# Side-chain replacements in a minibinder against cysteinyl-tRNA synthetase

The target is a bacterial cysteinyl-tRNA synthetase, possibly a single domain of it.

Target sequence: MIKITEGDLTFSFPTGCQVSKYDEWSFYRKQFQPIAGGSKAIDILCVEGDTSWLIEIKDYRQYPRTKAINIDDELAIKVRDTLAGLAAAAKAANEADQRELAQKALASSQWRVVLHLEQPATKQRLWPKVPDPANLLLQPITKKLKAINARPVVCHLSNIPHYIPWTVRYE

Starting minibinder: MSMLDKLVLEFEKKYPDYAPAFRKQLELFYKDKGDILGGHVDKFAYNWKKNFEKKFSKMTEEEKKAKFQ

The two are predicted to dock like this:
């Protein structure tokens, strides 16, 4: 069981997953991030069987989103840049664990993208009820990631799909 | 003219007595969802208005008054 903490959230991965915080790789921070005016990254890479999961975490429960770029555009940029970074890391990362995990991620048959999105409780009730913003964002995210056939998921603590191998706790 | 104003005017043509209540709900939608939906907010507001009208049209007048007046 590997645990990764991002802010107030702890992600727990079972012993079948090879997991790393990609945005903390020395390869990403020292070699790849500066390329071409700045390269973006998702938060967590999880290789599970024949699937490589790219996990982005956005938690707006304390501080609302202030960025002008739409979430779907931002995520697409981070995924694109991460795929390029993994391809580079597979050949050029100095740390063997980073290089080897990148190679394993690239060898898997499927990419899956997960946006873990936490939002504050609605202060006033809307009628009719608005669908969960995670559900509303799924369509534009799917459209932006169509080229890699990523079958994206947008979820939060109360609706993590059963096929996701990890669990999440608020701490 | 903002999408909010346009949607309220369209609702008002069908249900003039309830336009102020509808505007209040639409303003809450934008306040609550605008940051997350970003540039998609107008599209989802339009879709939400269609759902509002669908459900609103099925209410009795007594139900409408109790909820919105």
């Amino acid at each position: 069981m590997i645990k990764i903490t991002e802010g107030d959230l702890t992600f727990s991965f079972p012993t079948g997953c090879q997991v790393s915080k990609y945005d903390e790789w020395s390869f990403y921070r020292k070699q790849f991030q500066p390329i071409a005016g700045g390269s973006k990254a998702i938060d967590i890479l999880c290789v599970e069987g024949d699937t490589s999961w790219l996990i982005e975490i956005k938690d707006y429960r304390q501080y609302p989103r202030t960025k002008a770029i739409n979430i779907d555009d931002e995520l697409a940029i981070k995924v694109r840049d991460t795929l390029a970074g993994l391809a580079a890391a597979a050949k050029a990362a100095n740390e063997a664990d980073q290089r080897e995990l990148a190679q394993k991620a690239l060898a898997s048959s499927q990419w899956r993208v997960v946006l873990h999105l936490e939002q504050p409780a609605t202060k006033q009730r809307l009628w009719p009820k608005v669908p969960d913003p995670a559900n509303l964002l799924l369509q534009p995210i799917t459209k932006k990631l169509k080229a890699i056939n990523a079958r994206p998921v947008v979820c939060h603590l109360s609706n993590i799909p059963h096929y996701i191998p990890w669990t999440v706790r608020y701490e | 003219m903002s999408m909010l104003d346009k949607l309220v005017l369209e609702f008002e043509k069908k249900y003039p007595d309830y336009a102020p209540a509808f505007r209040k709900q639409l303003e809450l939608f934008y306040k609550d969802k605008g940051d997350i939906l970003g540039g998609h907010v107008d599209k989802f507001a339009y879709n939400w208005k269609k759902n509002f009208e669908k459900k609103f049209s099925k209410m009795t007048e007594e139900e409408k008054k109790a909820k919105f007046q």

Every structure and binding outcome here comes from prediction, and nothing has been measured.

## Round 1: F56Y

F56Y is predicted to impair binding, so the starting design remains the template, the best design so far and the basis for the next replacement. In the binder's third helix, F56 rests against target W127. Tyrosine adds only a hydroxyl, yet it keeps no steady contact with the target. The polar tip may be hard to accommodate where the plain ring sits.

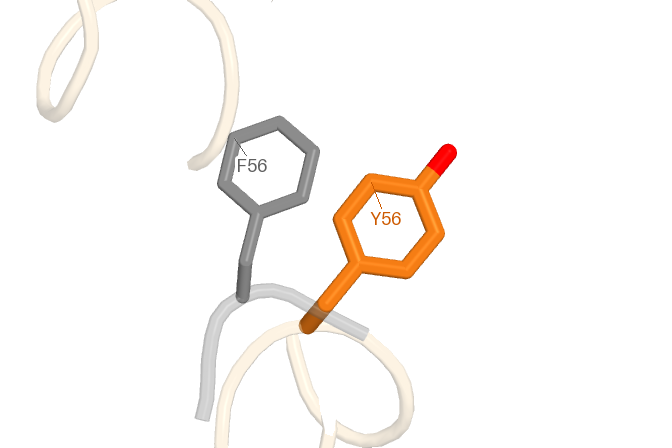
F56Y with the old binder overlaid on the new pose, in the close-up colours of gray for old, orange for new and blue for target, though no target residue is near enough to draw. Here and below, any dashes link polar atoms that lie close in one sampled model; the text follows the consensus of the predictions, so the two can differ.

## Round 2: F56M

With F56M the design ranks far lower, and the template stays. Methionine is hydrophobic, but it too loses the contact with target W127. Hydrophobicity alone seems insufficient: a flexible chain offers the tryptophan no flat, rigid face.

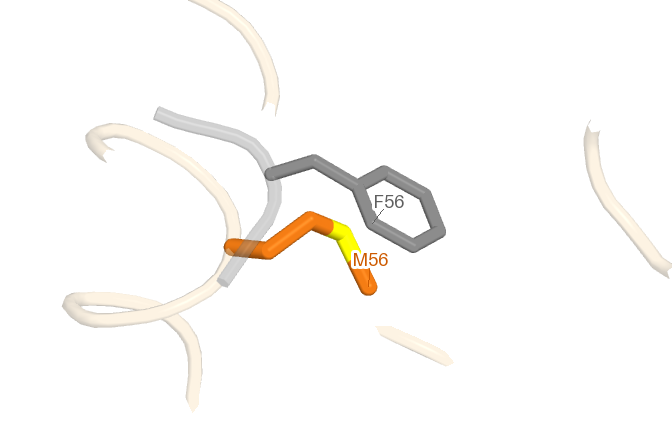
F56M with the old binder overlaid on the new pose and no target residue close enough to show.

## Round 3: F44L + F52Y

F44L + F52Y leaves predicted binding about the same and is not kept. Both positions are in helix 3. Binder L44 still meets target L136, and binder Y52 still lies against target W127 and P128, so the smaller hydrophobe and the added hydroxyl appear tolerated together. Binder F56 loses touch with W127 at no evident net cost, a hint that this contact is only part of what F56 does.

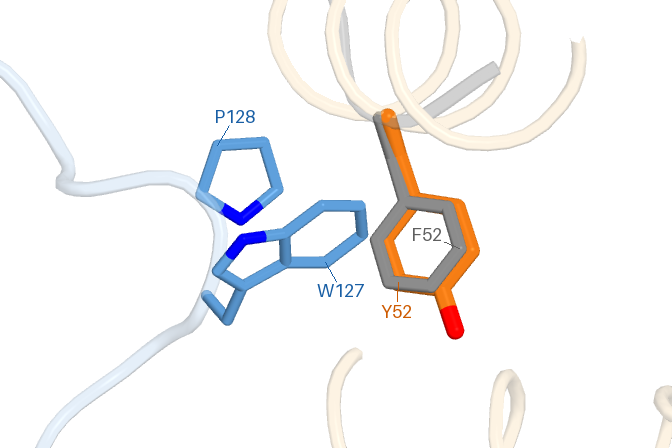
F52Y beside target W127 and P128.

## Round 4: L28F

The ranking hardly moves with L28F, and the template is unchanged. At this position in helix 2, leucine and phenylalanine both contact target Q124 and L126. The larger ring fits but finds no new partner.

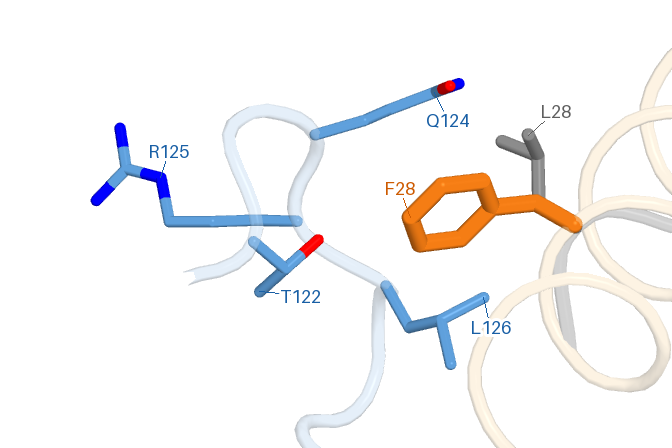
L28F with target T122, Q124, R125 and L126.

## Round 5: K33L

K33L is predicted to improve binding and gives a new template. In helix 2, binder K33 lies against target V130 and P133, both nonpolar. Leucine keeps only the V130 contact, so the benefit probably comes from removing a charge from a hydrophobic patch.

Nearby contacts also shift toward target R125. Binder Q25 hydrogen-bonds to its backbone, and L28 leaves target Q124 and L126 to lean on it. In this template binder D32 forms a salt bridge with R125, while binder K31 brings a like charge close.

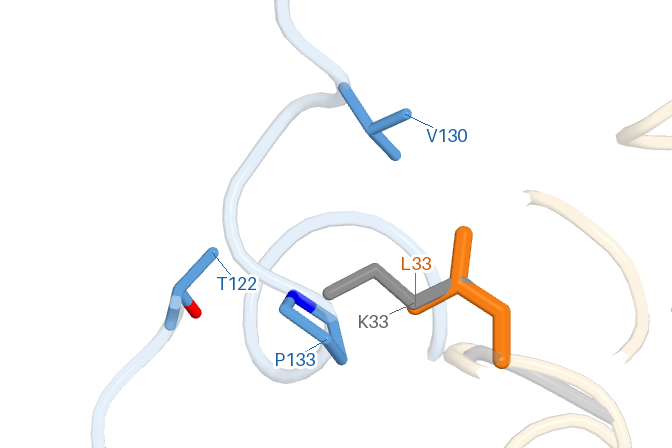
K33L with target T122, V130 and P133.

## Round 6: D32S + F52N + K55L

D32S + F52N + K55L ranks lower and is discarded. Serine at binder position 32, in helix 2, gives up the salt bridge with target R125 and finds no lasting substitute. In helix 3, N52 and L55 still touch target W127 and P128, although asparagine offers much less nonpolar surface than phenylalanine. Either the lost charge pair or the lost ring could be responsible.

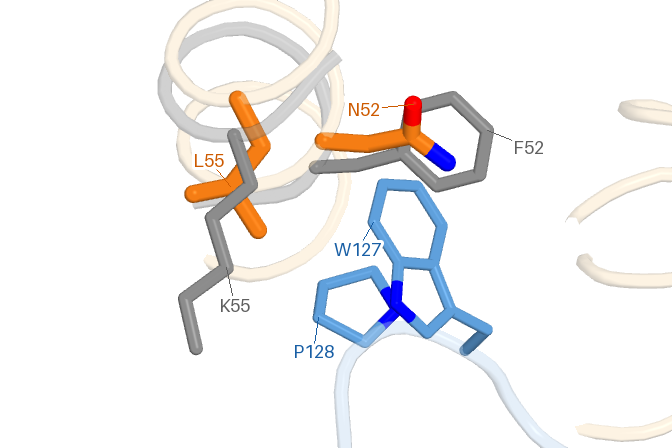
F52N and K55L against target W127 and P128.

## Round 7: L33Q

Predicted binding weakens with L33Q, so leucine stays. Glutamine still reaches target V130, but neighbouring binder I36 loses target L117 and P133. Both lysine and glutamine now rank below leucine, suggesting that this patch disfavors a polar tip even when it is uncharged.

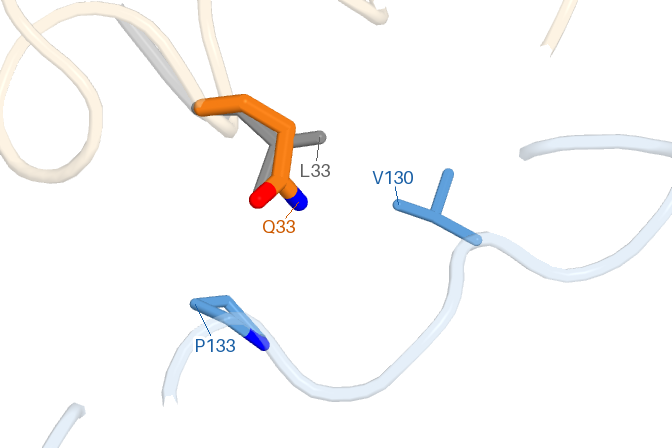
L33Q next to target V130 and P133.

## Round 8: I36L + L37Y

I36L + L37Y ranks level with the template, which is retained. Near the end of helix 2, binder I36 touches target Y60, I71, L117, Q119 and P133. Leucine keeps Q119 and P133 and adds L137, but loses the rest. Binder Y37 preserves the leucine's contacts with target L136 and L137, and adds packing and a backbone hydrogen bond at P133. Gains at one position may offset losses at the other.

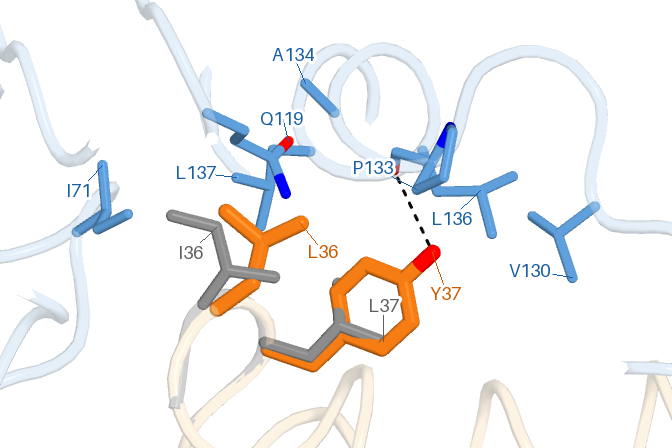
I36L and L37Y among target I71, Q119, V130, P133, A134, L136 and L137.

## Round 9: D32Q + H40K

The pair D32Q + H40K is predicted to impair binding and is dropped. Binder Q32 trades the salt bridge with target R125 for contacts with T122 and L126 and a hydrogen bond to the Q124 backbone. Early in helix 3, binder H40 hydrogen-bonds to target D72 and packs against D72 and P140. Lysine forms a salt bridge with D72, but loses that packing and approaches the positive target K144. A new charge pair has to be weighed against what it displaces and what else lies nearby.

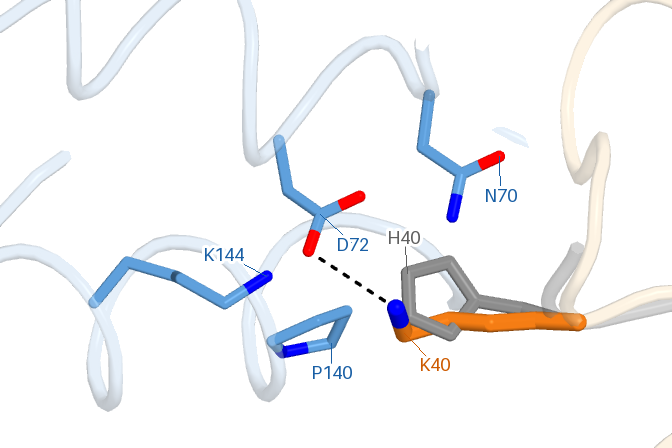
H40K with target N70, D72, P140 and K144.

## Round 10: D32S + L37N

D32S + L37N falls far below the template and is not adopted. Binder S32 merely grazes target T122, and the R125 salt bridge is gone again. Binder N37 turns to target N70, abandoning L136 and L137. Those leucines probably need a hydrophobic partner, though the two replacements cannot be separated here.

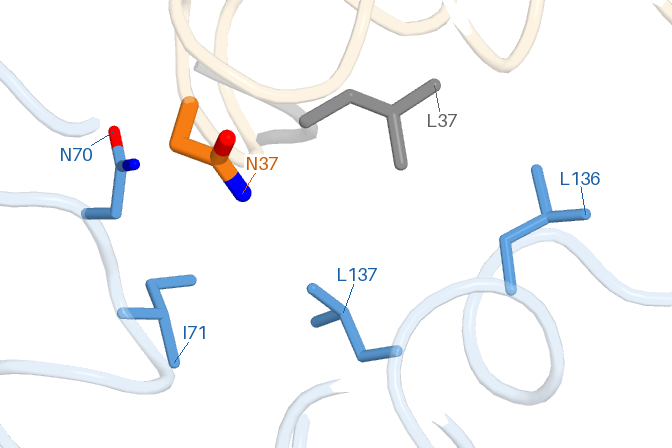
L37N with target N70, I71, L136 and L137.

## Round 11: G39A + H40V + F44I

G39A + H40V + F44I is predicted to impair binding severely, so the template stands. In the loop between helices 2 and 3, the backbone of binder G39 hydrogen-bonds to target N70. Alanine hardly reaches N70, perhaps because the turn needs glycine's backbone freedom. Binder V40 loses the histidine's hold on target D72 and P140, while I44 still meets target L136. The lost polar anchors are the likeliest cause.

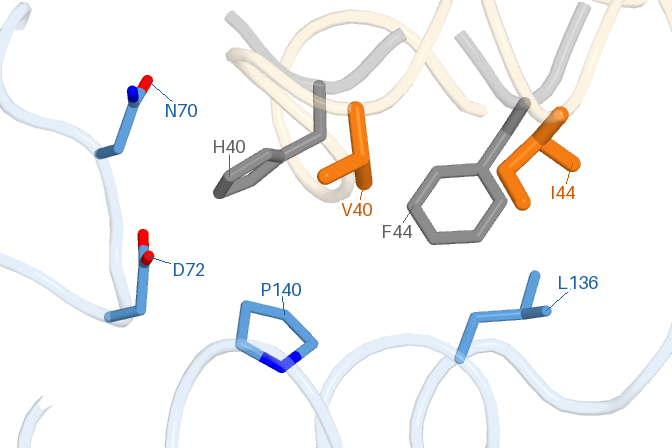
H40V and F44I with target N70, D72, L136 and P140.

## Round 12: D35N + N51V + M59H

No clear change in rank follows D35N + N51V + M59H, and none is carried forward. In helix 2, binder D35 only brushes target P64 and R65, whereas asparagine rests on R65 and hydrogen-bonds to its backbone. Position 51 in helix 3 stays marginal to target P128, and loop position 59 keeps target W127. The new hydrogen bond brings no net gain, possibly because binder Q25 loses its bond to the target R125 backbone.

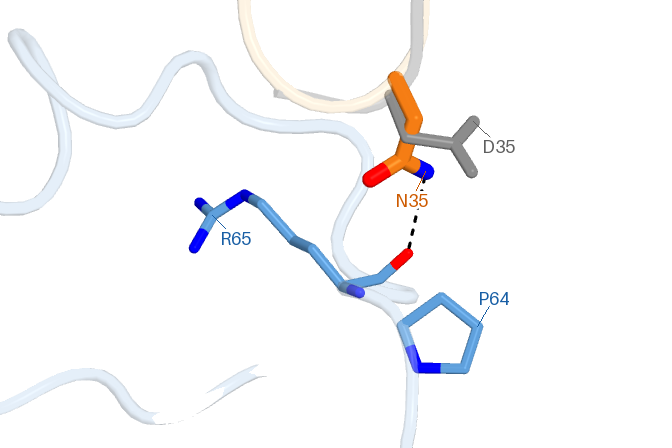
D35N near target P64 and R65.

## Round 13: M59L

M59L has essentially no effect on predicted binding, so the template keeps methionine. In the loop after helix 3, leucine touches target W127 just as methionine and histidine do. This position seems undemanding about the side chain it offers.

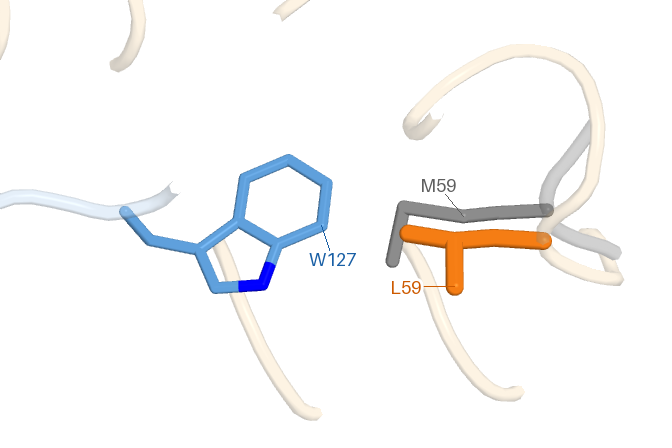
M59L beside target W127.

## Round 14: F29H + L33V

A lower rank results from F29H + L33V, and the pair is set aside. In helix 2, binder F29 covers target L126 and V130. Histidine keeps L126 and hydrogen-bonds to the target P128 backbone, but releases V130. The shorter V33 also leaves V130, moving to target P133, and binder D32 loses its salt bridge with target R125. The hydrogen bond apparently cannot repay these losses.

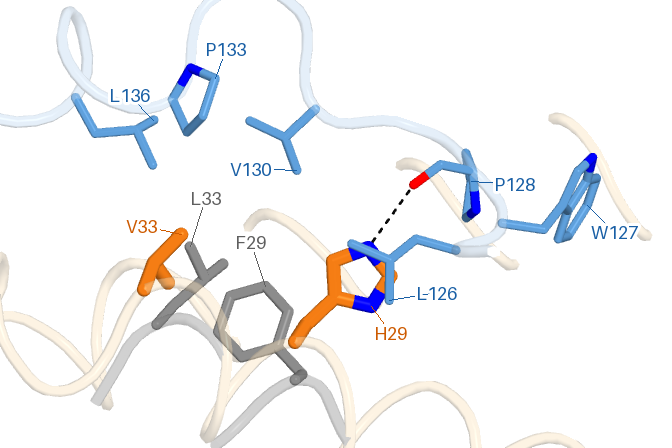
F29H and L33V with target L126, W127, P128, V130, P133 and L136.

## Round 15: F56G

F56G ranks far lower, and the template is unchanged. With no side chain, binder position 56 loses target W127, and glycine may also destabilize helix 3. Farther away, binder F29 loses target V130 and binder I36 loses target L117 and P133. Tyrosine, methionine and glycine all disturb distant contacts, so phenylalanine may help set the whole binder's position.

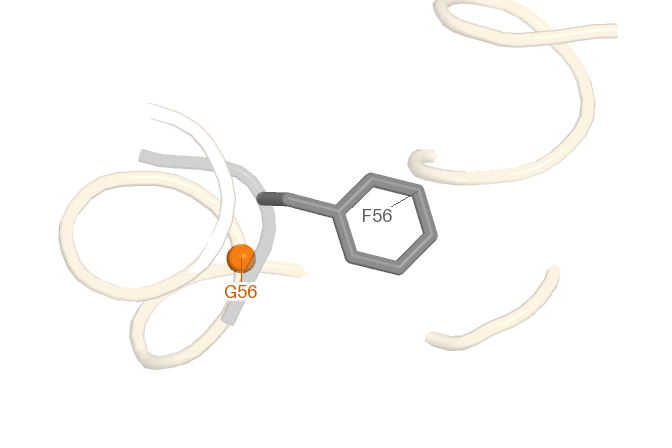
F56G with the old binder overlaid on the new pose, where no target residue lies within drawing range.

## Round 16: L37I + F52L + K67R

Together, L37I + F52L + K67R are predicted to impair binding and are not retained. Binder I37 keeps target L136 and L137 and adds P133. Binder L52 still touches target W127 and P128, and R67 in helix 4 still touches W127. These contacts offer no clear explanation. As in round 6, position 52 loses its aromatic ring, but neither round tests that alone.

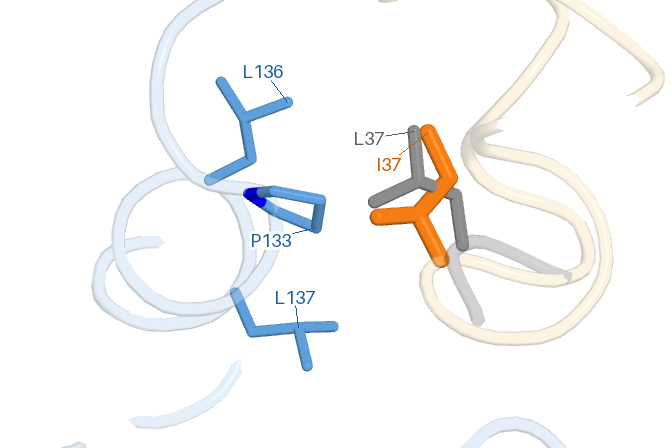
L37I against target P133, L136 and L137.

## Round 17: L28F + K31E + W48Y

L28F + K31E + W48Y ranks higher and becomes the template. In helix 2, binder F28 leans on target R125 as leucine did, and E31 turns a like-charge encounter with R125 into a salt bridge. In helix 3, Y48 keeps target W127 and P128, exchanges L126 for V130, and hydrogen-bonds to the backbone of W127 instead of P128.

The charge reversal is an appealing explanation, especially as L28F was neutral on the earlier template. Still, no variant separates it from the other replacements.

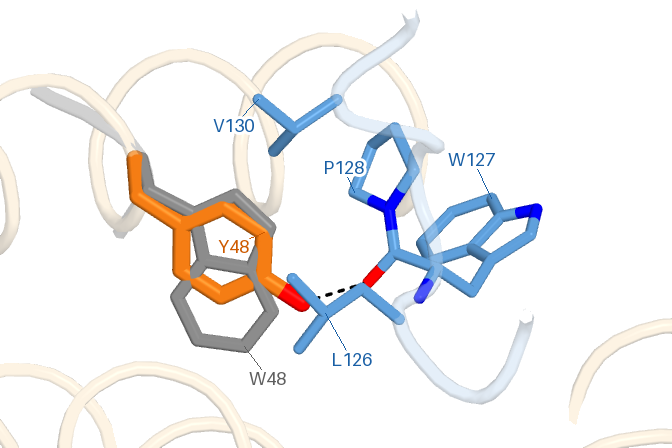
W48Y with target L126, W127, P128 and V130.

## Round 18: D35P + F44H

D35P + F44H is predicted to improve binding, and both replacements enter the template. Binder P35 only skims target R65, and H44 meets target L136 as phenylalanine did. Elsewhere, binder L33 regains target V130 and binder L37 gains target P133, while binder K43 loses its hydrogen bond to target Q139. The replaced residues' own contacts do not account for the gain. Proline might adjust the end of helix 2, but its share is unknown.

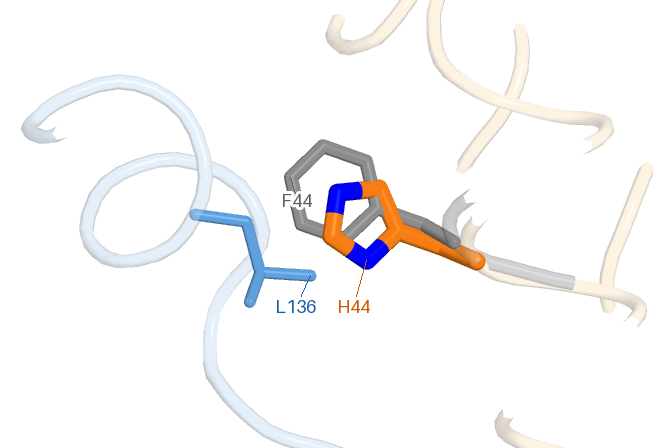
F44H beside target L136.

## The resulting design

The best design carries L28F + K31E + K33L + D35P + F44H + W48Y. It ranks far higher than the start, and its interface is predicted with confidence.

Final sequence: MSMLDKLVLEFEKKYPDYAPAFRKQLEFFYEDLGPILGGHVDKHAYNYKKNFEKKFSKMTEEEKKAKFQ

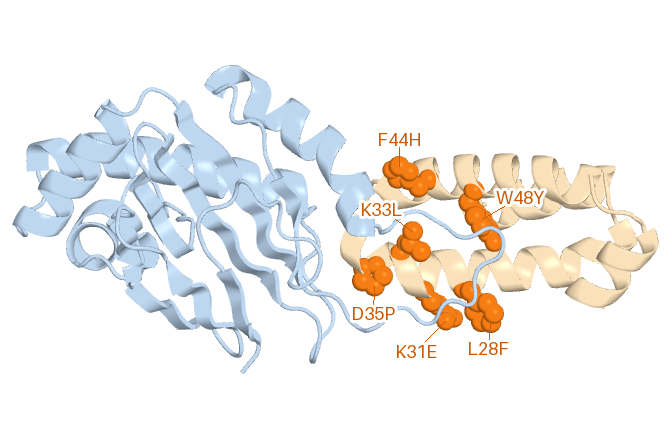
The whole final complex, with the target pale blue, the binder pale orange and side chains that differ from the start as orange spheres.

## What this target wants from a binder

The predictions favor enclosing target W127 and P128 with aromatic side chains at binder positions 48, 52 and 56, supported by K55, M59, K67 and F68. Phenylalanine at 56 is preferred to every alternative tried. Position 52 appears to accept tyrosine, and 59 is permissive.

Along helix 2, they favor hydrophobic F29, L33, I36 and L37 against the surface that includes target L126, V130, P133, L136 and L137. Leucine at 33 is the only gain traced to a single replacement. Position 44, facing target L136, seems to tolerate varied side chains.

The favored polar contacts are acidic binder E31 and D32 beside target R125, binder Q25 bonding to the target backbone, the binder G39 backbone at target N70, and binder H40 at target D72.

The predictions argue against replacing F56 or putting a polar tip at 33. With less certainty, since these were tested in combinations, they also disfavor removing the acid at 32, making 29 or 37 polar, losing the ring at 52, and disturbing G39 and H40.